Mutating a minibinder against ribosomal protein uS8

The target is bacterial small ribosomal subunit protein uS8.

Target sequence: MNFMDSISNMIIMLKNASLAGKESISFPSSKIKNAIAECLKKEGYVGQVSKKVKKGFPVLEIELVYTDKTPKITEVERISKQSRRVYFKMKDIHSIRNGSGLLVLSTPKGILSGKEARKEQVGGEALFKLW

Starting binder sequence: SNEKYIKKIEFLIKQLAKKLTPEQRFLLEKVRKIVRDAKKGNIPTPAEAKDLYKELMKELEDNIDALQIAMLIGMTIQQMIEAN

Here is the predicted structure of the unmutated complex.
């Protein structure tokens, strides 16, 4: 059992570090966190994503994004939890807040944004949304 | 052997102590207990480790520097559990 593999921890850190004005954050890497970070980078919500060693541990370091001193990430919402999984069919995926937010899913084709999942015609587990 | 994990956790406790606020310092004893128990051969159960980790994440939510160190502590505890 892996008690550390919490997407909630990752997205809370992204929100709180962004609101605190940090240039970057890092945390223990994992396959799914790495895939999420790349999805967020592709959609412009984070900057450079790199693997580094910190205090002797492999970590994923993520550059945070700001526009006019306003963080790109201001709110996060965990959708699917280990205790309650939430799945969307492709037809149920909708644009978030007039295109101003991002839905992230785990699909058979990998970690995709909502718009990518619709384009690829797949549904999946709704992990979280952020804006 | 568990000695390598214990040494890593002890090092991380020293780093964590530098980042905690006075109100958060009670967390040090909770992590130190893990070390004391492990030195006696008593490795935390996955449930005990999960409960400690959840408390660390909740109490350190607004203290990013401490939170990052606490995640490394959790990683090391997970590795120790998996080795036993």

All structures and binding outcomes here are predictions from a modeled interface, not measurements.

Trial 1 changes binder leucine 12 to valine and alanine 49 to tyrosine. Leu12 rests against target Phe57, and Ala49 against target Phe3. The predicted effect is unfavorable for binding. No reliable pose emerges; lost reach at 12 or crowding at 49 could be responsible.

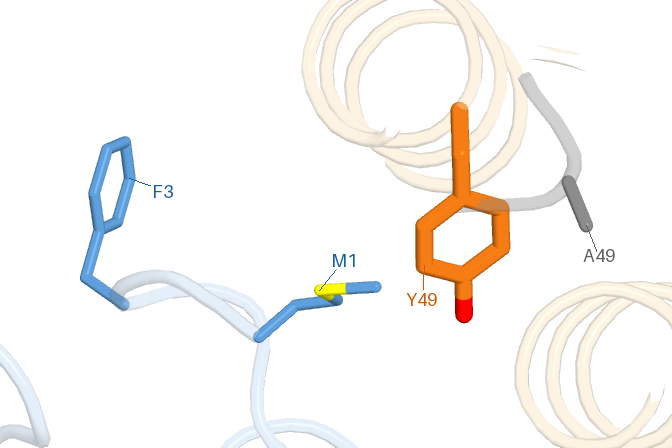
Alanine 49 to tyrosine, with the old side chain gray, the new one orange, and target Met1 and Phe3 blue. The close-ups each come from a single predicted structure, whose polar contacts are dashed; the description keeps to bonds found in a majority of the models.

Trial 2 changes alanine 49 to glycine and tyrosine 53 to phenylalanine. Both original residues touch target Phe3, and Tyr53 also meets target Met4 and hydrogen-bonds to Asn9. The pair is expected to weaken the complex. The binder's placement is uncertain. Glycine may loosen its third helix, but the two mutations are not separated.

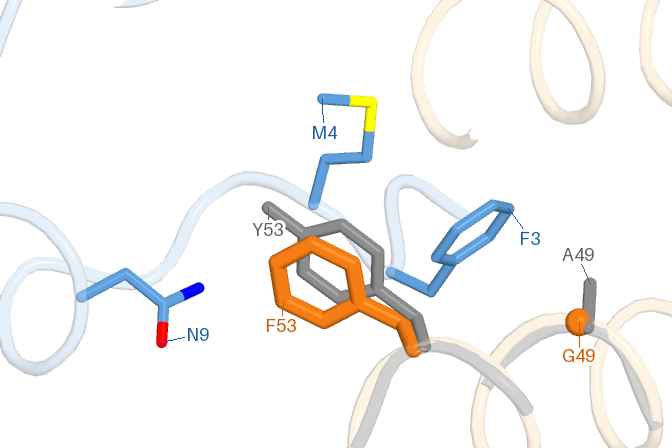
Tyrosine 53 to phenylalanine and alanine 49 to glycine, overlaid on the earlier pose by target Phe3, Met4 and Asn9.

Trial 3 changes glutamine 78 to asparagine. Gln78 hydrogen-bonds to the backbone of target Met1 and lies against Phe3. The computed binding verdict is unfavorable. There is no dependable pose, but asparagine is one carbon shorter and may reach the target's N-terminus less easily.

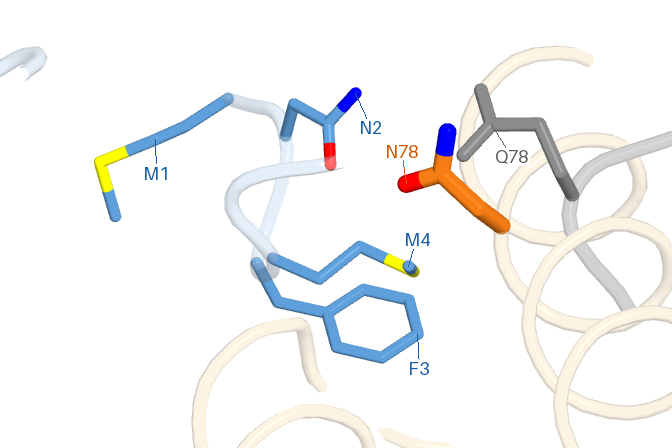
Glutamine 78 to asparagine, with target Met1 through Met4.

Trial 4 changes proline 46 to alanine and isoleucine 64 to methionine. Pro46 grazes target Met1, while Ile64 sits on Asn16 and Ala17 in a target helix. The verdict is a predicted loss. The new contacts are unresolved. Flexible methionine might fit less snugly, though removing the proline could also matter.

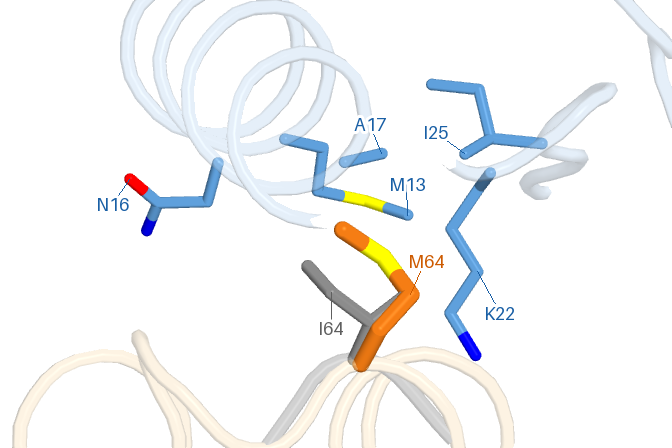
Isoleucine 64 to methionine, overlaid on the earlier pose by target Asn16, Ala17 and Lys22.

Trial 5 changes phenylalanine 11 to leucine and methionine 71 to histidine. Phe11 brushes target Lys55, and Met71 lies among target Asn9, Met13 and Pro28. The mutant is predicted to be affinity-reducing. Its pose is unclear, but polar histidine may suit that largely nonpolar patch poorly.

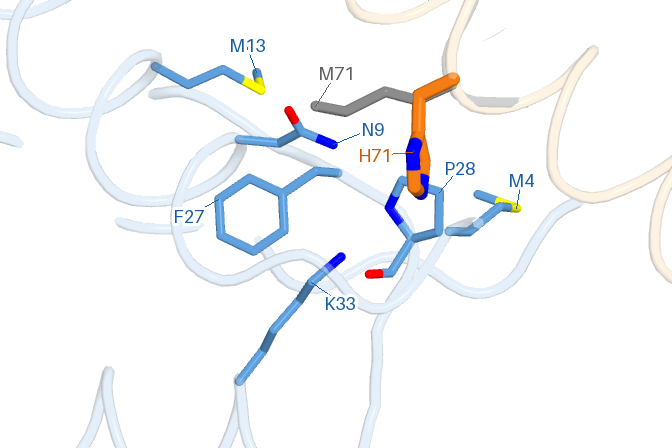
Methionine 71 to histidine, overlaid on the earlier pose by target Asn9, Met13 and Pro28.

Trial 6, still on the starting design, changes leucine 72 to phenylalanine. Leu72, on the binder's fourth helix, touches target Lys55 and Phe57. The mutation is expected to strengthen the complex, and this becomes the running best. Phe72 nestles among target Phe27, Pro28, Phe57 and Val59, and binder Lys8 gains contact with target Phe57. The ring probably fills this hydrophobic patch on the target's strands better than leucine does.

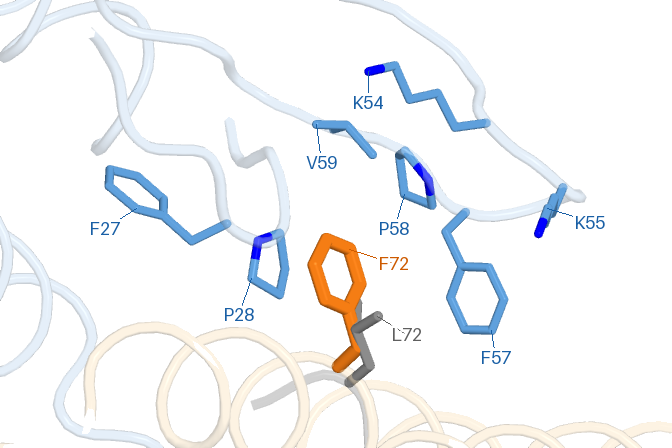
Leucine 72 to phenylalanine, with target Phe27, Pro28, Phe57 and Val59.

Trial 7 changes leucine 67 to methionine and phenylalanine 72 to glutamate. Leu67 touches target Met13, and Phe72 occupies the hydrophobic patch. The modeled effect is strongly unfavorable for binding. No trustworthy pose results. Placing a charge among nonpolar side chains is a likely cost, although the mutation at 67 may contribute.

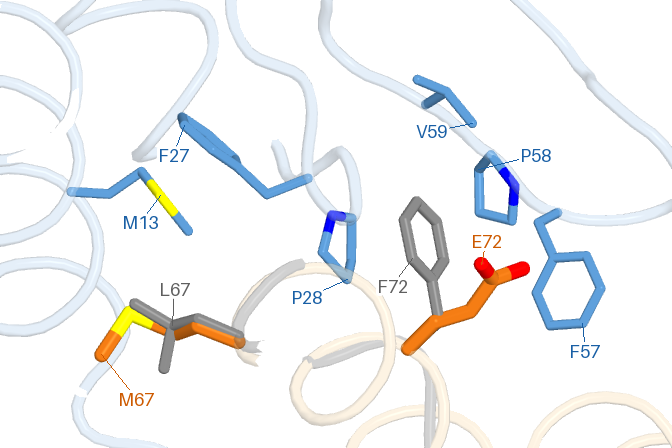
Phenylalanine 72 to glutamate and leucine 67 to methionine, overlaid on the earlier pose by target Met13, Phe27 and Phe57.

Trial 8 changes isoleucine 64 to tryptophan. In the running best, Ile64 contacts target Asn16, Ala17 and Lys22. The mutation is expected to weaken the complex greatly. The geometry is uncertain, but the indole may be too bulky to lie against the target helix.

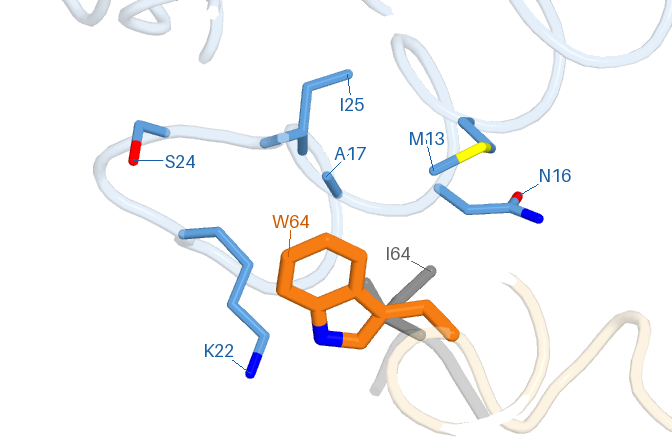
Isoleucine 64 to tryptophan, with target Asn16, Ala17 and Lys22.

Trial 9 changes binder tyrosine 53 to phenylalanine and lysine 54 to glutamate. Tyr53 touches target Phe3, Met4 and Asn9, hydrogen-bonding to the last; binder Lys54 has no lasting target contact. The computed verdict is strongly favorable, and both mutations join the running best. Phe53 keeps those neighbors without the hydrogen bond, and Glu54 likewise finds no steady partner. Binder Phe11 gains contact with target Phe57, and binder Gln68 with target Ile25. The hydroxyl appears dispensable, which casts suspicion on the glycine in trial 2, but neither mutation can take sole credit.

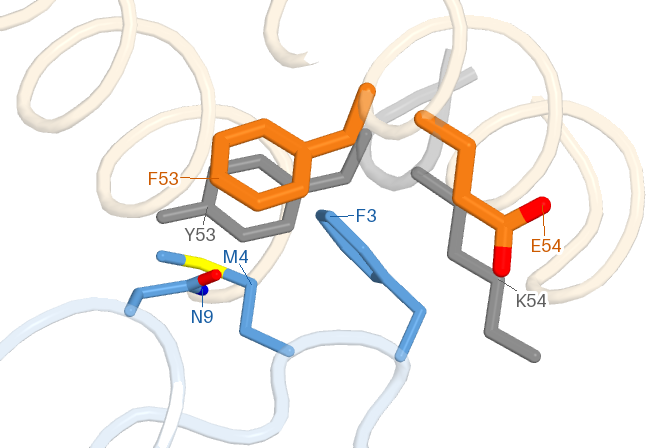
Tyrosine 53 to phenylalanine and lysine 54 to glutamate, with target Phe3, Met4 and Asn9.

Trial 10 changes phenylalanine 53 to valine and phenylalanine 72 to leucine. Phe53 meets target Phe3, Met4 and Asn9, and Phe72 covers the hydrophobic patch. The verdict is a large predicted loss. The binder cannot be placed reliably; shrinking both rings probably removes packing at two separate sites.

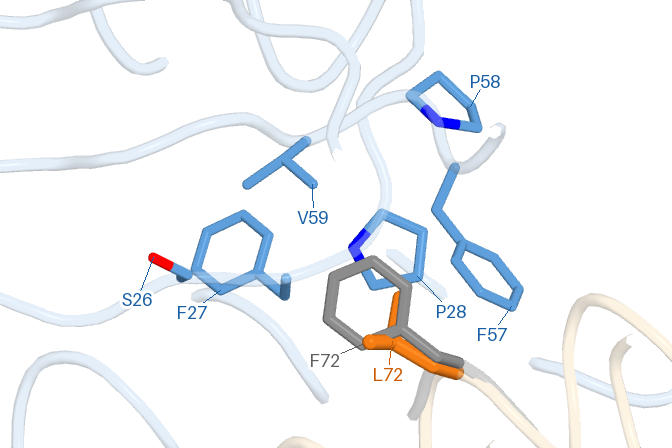
Phenylalanine 72 to leucine, overlaid on the earlier pose by target Phe27, Pro28, Phe57 and Val59.

Trial 11 changes glutamine 68 to glutamate. Gln68 touches target Met13 and Ile25 and hydrogen-bonds to the Ser26 backbone. The mutant is predicted to be sharply affinity-reducing. Glu68 keeps a bond to that backbone and adds a salt bridge to target Lys54, but binder Phe11, Pro46 and Met71 lose contact with target Phe57, Met1 and Phe27, respectively. The salt bridge may not repay the lost packing and the cost of partly burying a charge.

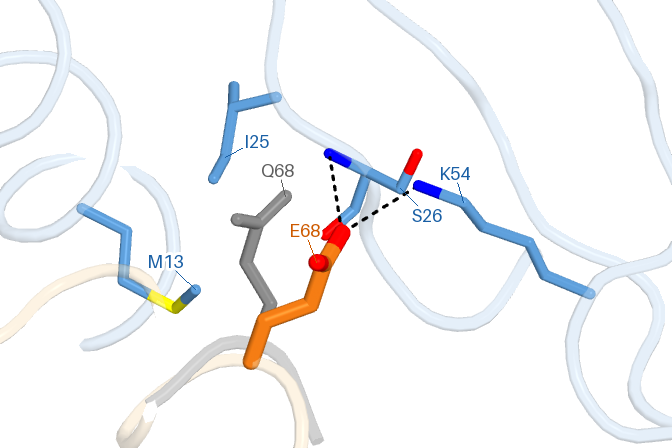
Glutamine 68 to glutamate, with target Met13, Ile25, Ser26 and Lys54.

Trial 12 changes phenylalanine 72 to tryptophan and glutamine 78 to valine. Phe72 sits in the hydrophobic patch, while Gln78 touches target Asn2 and Phe3 and bonds to the latter's backbone. The predicted effect is strongly unfavorable for binding. No clear pose emerges. Tryptophan may overfill the patch, valine may be too short, or both.

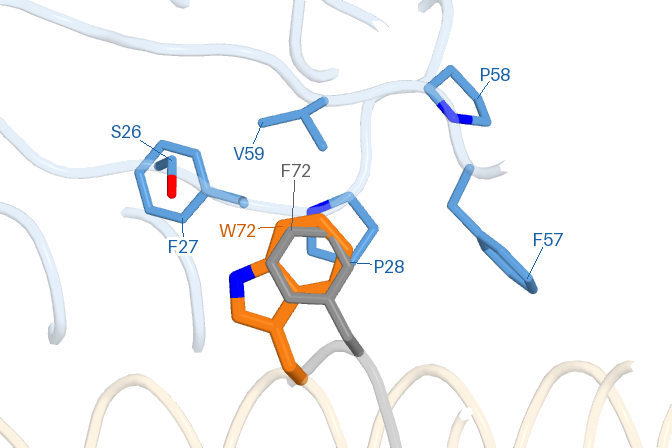
Phenylalanine 72 to tryptophan, with target Phe27, Pro28, Phe57 and Val59.

Trial 13 changes phenylalanine 72 to leucine alone. The ring contacts target Phe27, Pro28, Phe57 and Val59. The reversion is expected to weaken the complex greatly. Its contacts cannot be assigned, but the result suggests that this patch needs the ring's size and shape as well as its hydrophobicity.

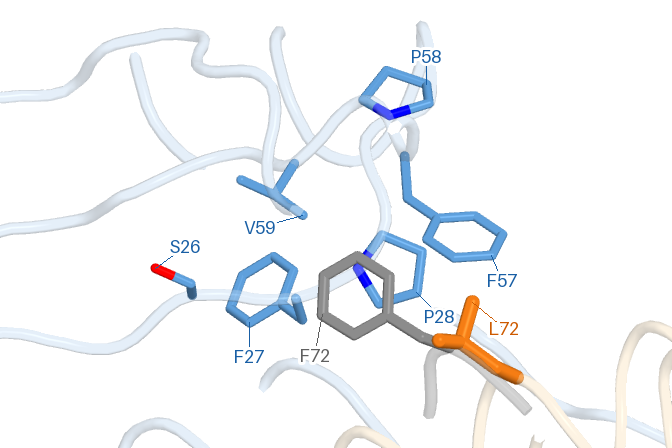
Phenylalanine 72 to leucine, with target Phe27, Pro28, Phe57 and Val59.

Trial 14 changes leucine 67 to glutamine. Leu67 leans on target Met13. The computed binding verdict is favorable, and the mutation enters the running best. Gln67 only skims target Met13 and Asn16, and binder Met57 loses contact with target Asn9. These contacts do not explain the gain.

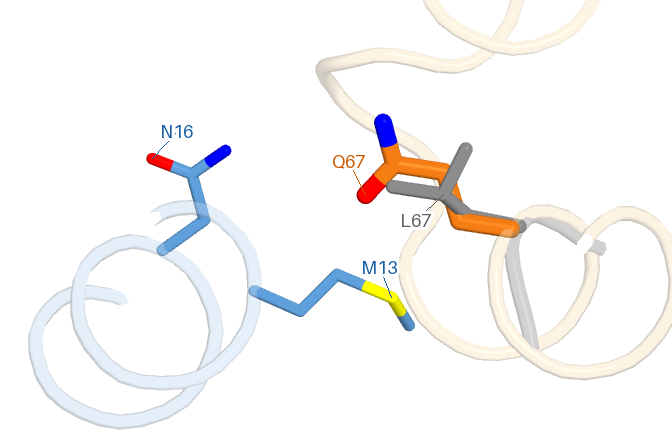
Leucine 67 to glutamine, with target Met13 and Asn16.

Trial 15 changes phenylalanine 53 to tyrosine and glutamine 78 to glutamate. Phe53 touches target Phe3, Met4 and Asn9; Gln78 touches target Asn2 and Phe3 and bonds to the Met1 and Phe3 backbones. The verdict is a predicted loss. Tyr53 regains the hydrogen bond to target Asn9, while Glu78 keeps only its packing and backbone bond with target Phe3. Either the restored hydroxyl or the new negative charge could be the cost.

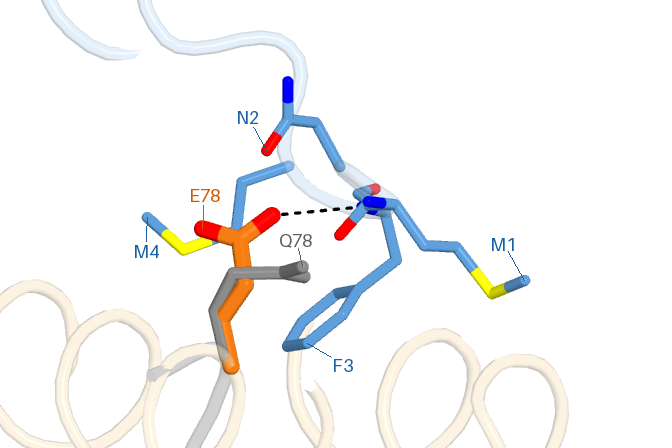
Glutamine 78 to glutamate, with target Met1 through Met4.

Trial 16 changes phenylalanine 11 to tyrosine and glutamine 78 to lysine. Phe11 lies against target Lys55 and Phe57, and Gln78 engages target Met1 through Phe3. The mutant is predicted to be affinity-enhancing and becomes the running best. Tyr11 keeps the same partners, while Lys78 rests on target Phe3 without the backbone bonds. Binder Met57 gains target Met1, but binder Phe53 loses target Met4, and binder Gln68 loses packing against target Met13 and Ser26. The contacts offer no clear explanation, and either mutation could be responsible.

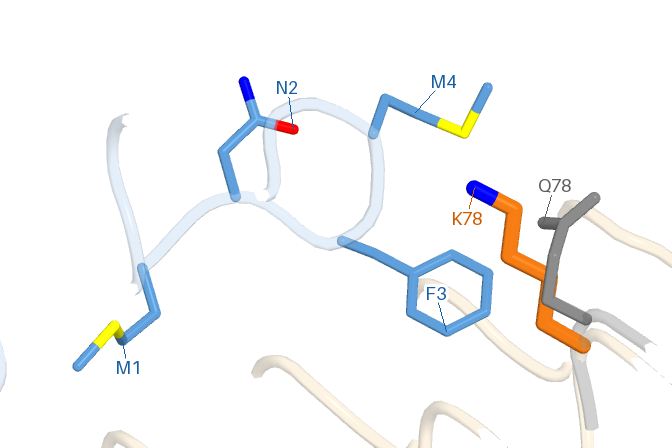
Glutamine 78 to lysine, with target Met1 through Met4.

Trial 17 changes phenylalanine 53 to valine. Phe53 now touches target Phe3 and Asn9. The modeled effect is strongly unfavorable for binding. Val53 reaches only target Met4, and binder Met57 shifts from target Met1 to Asn9 and Met13. That rearrangement apparently cannot replace an aromatic ring against target Phe3.

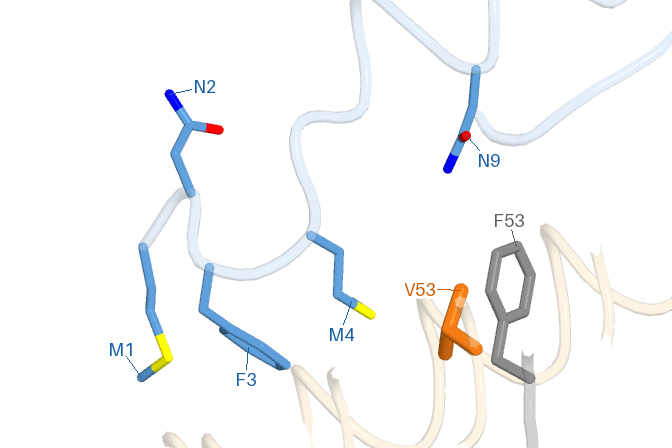
Phenylalanine 53 to valine, with target Phe3, Met4 and Asn9.

Trial 18 changes phenylalanine 72 to leucine in the updated running best. Phe72 still contacts target Phe27, Pro28, Phe57 and Val59. The mutation is expected to weaken the complex greatly. No reliable pose results, and the mutations added since trial 13 seem not to relieve the dependence on this ring.

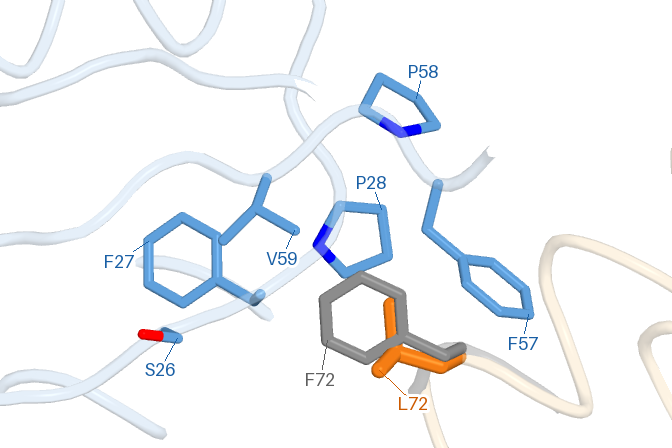
Phenylalanine 72 to leucine, overlaid on the earlier pose by target Phe27, Pro28, Phe57 and Val59.

The overall best is the design from trial 16, predicted to bind far better than the start, with a confidently modeled interface. It carries phenylalanine 11 to tyrosine, tyrosine 53 to phenylalanine, lysine 54 to glutamate, leucine 67 to glutamine, leucine 72 to phenylalanine and glutamine 78 to lysine.

Final binder sequence: SNEKYIKKIEYLIKQLAKKLTPEQRFLLEKVRKIVRDAKKGNIPTPAEAKDLFEELMKELEDNIDAQQIAMFIGMTIKQMIEAN

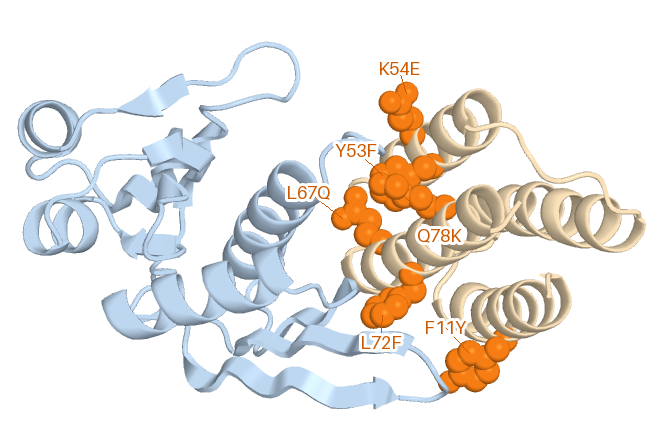
The final complex, with the target pale blue, the binder pale orange, and side chains that differ from the start as orange spheres.

The predictions favor a binder with two aromatic anchors. Phe72 covers target Phe27, Pro28, Phe57 and Val59, and Phe53 lies against target Phe3 and Asn9. Leucine at 72 or valine at 53 brings a large predicted loss. Glutamate and tryptophan at 72 also fare badly, though each is tried only alongside another mutation.

Along the binder's fourth helix, the predictions favor compact isoleucine at 64 against the target helix, polar glutamine over leucine at 67, and neutral glutamine at 68 bonding to the backbone of target Ser26. Binder Met71 and Met75 pack around target Pro28, and binder Asp65 pairs with target Lys22, although no trial isolates these contributions. A long side chain seems to suit position 78, with lysine favored in combination with Tyr11, which joins binder Lys8 and Leu12 around target Phe57. The predictions argue against shrinking either anchor, adding bulk at 64, shortening 78, or placing a negative charge at 68, even one that forms a salt bridge.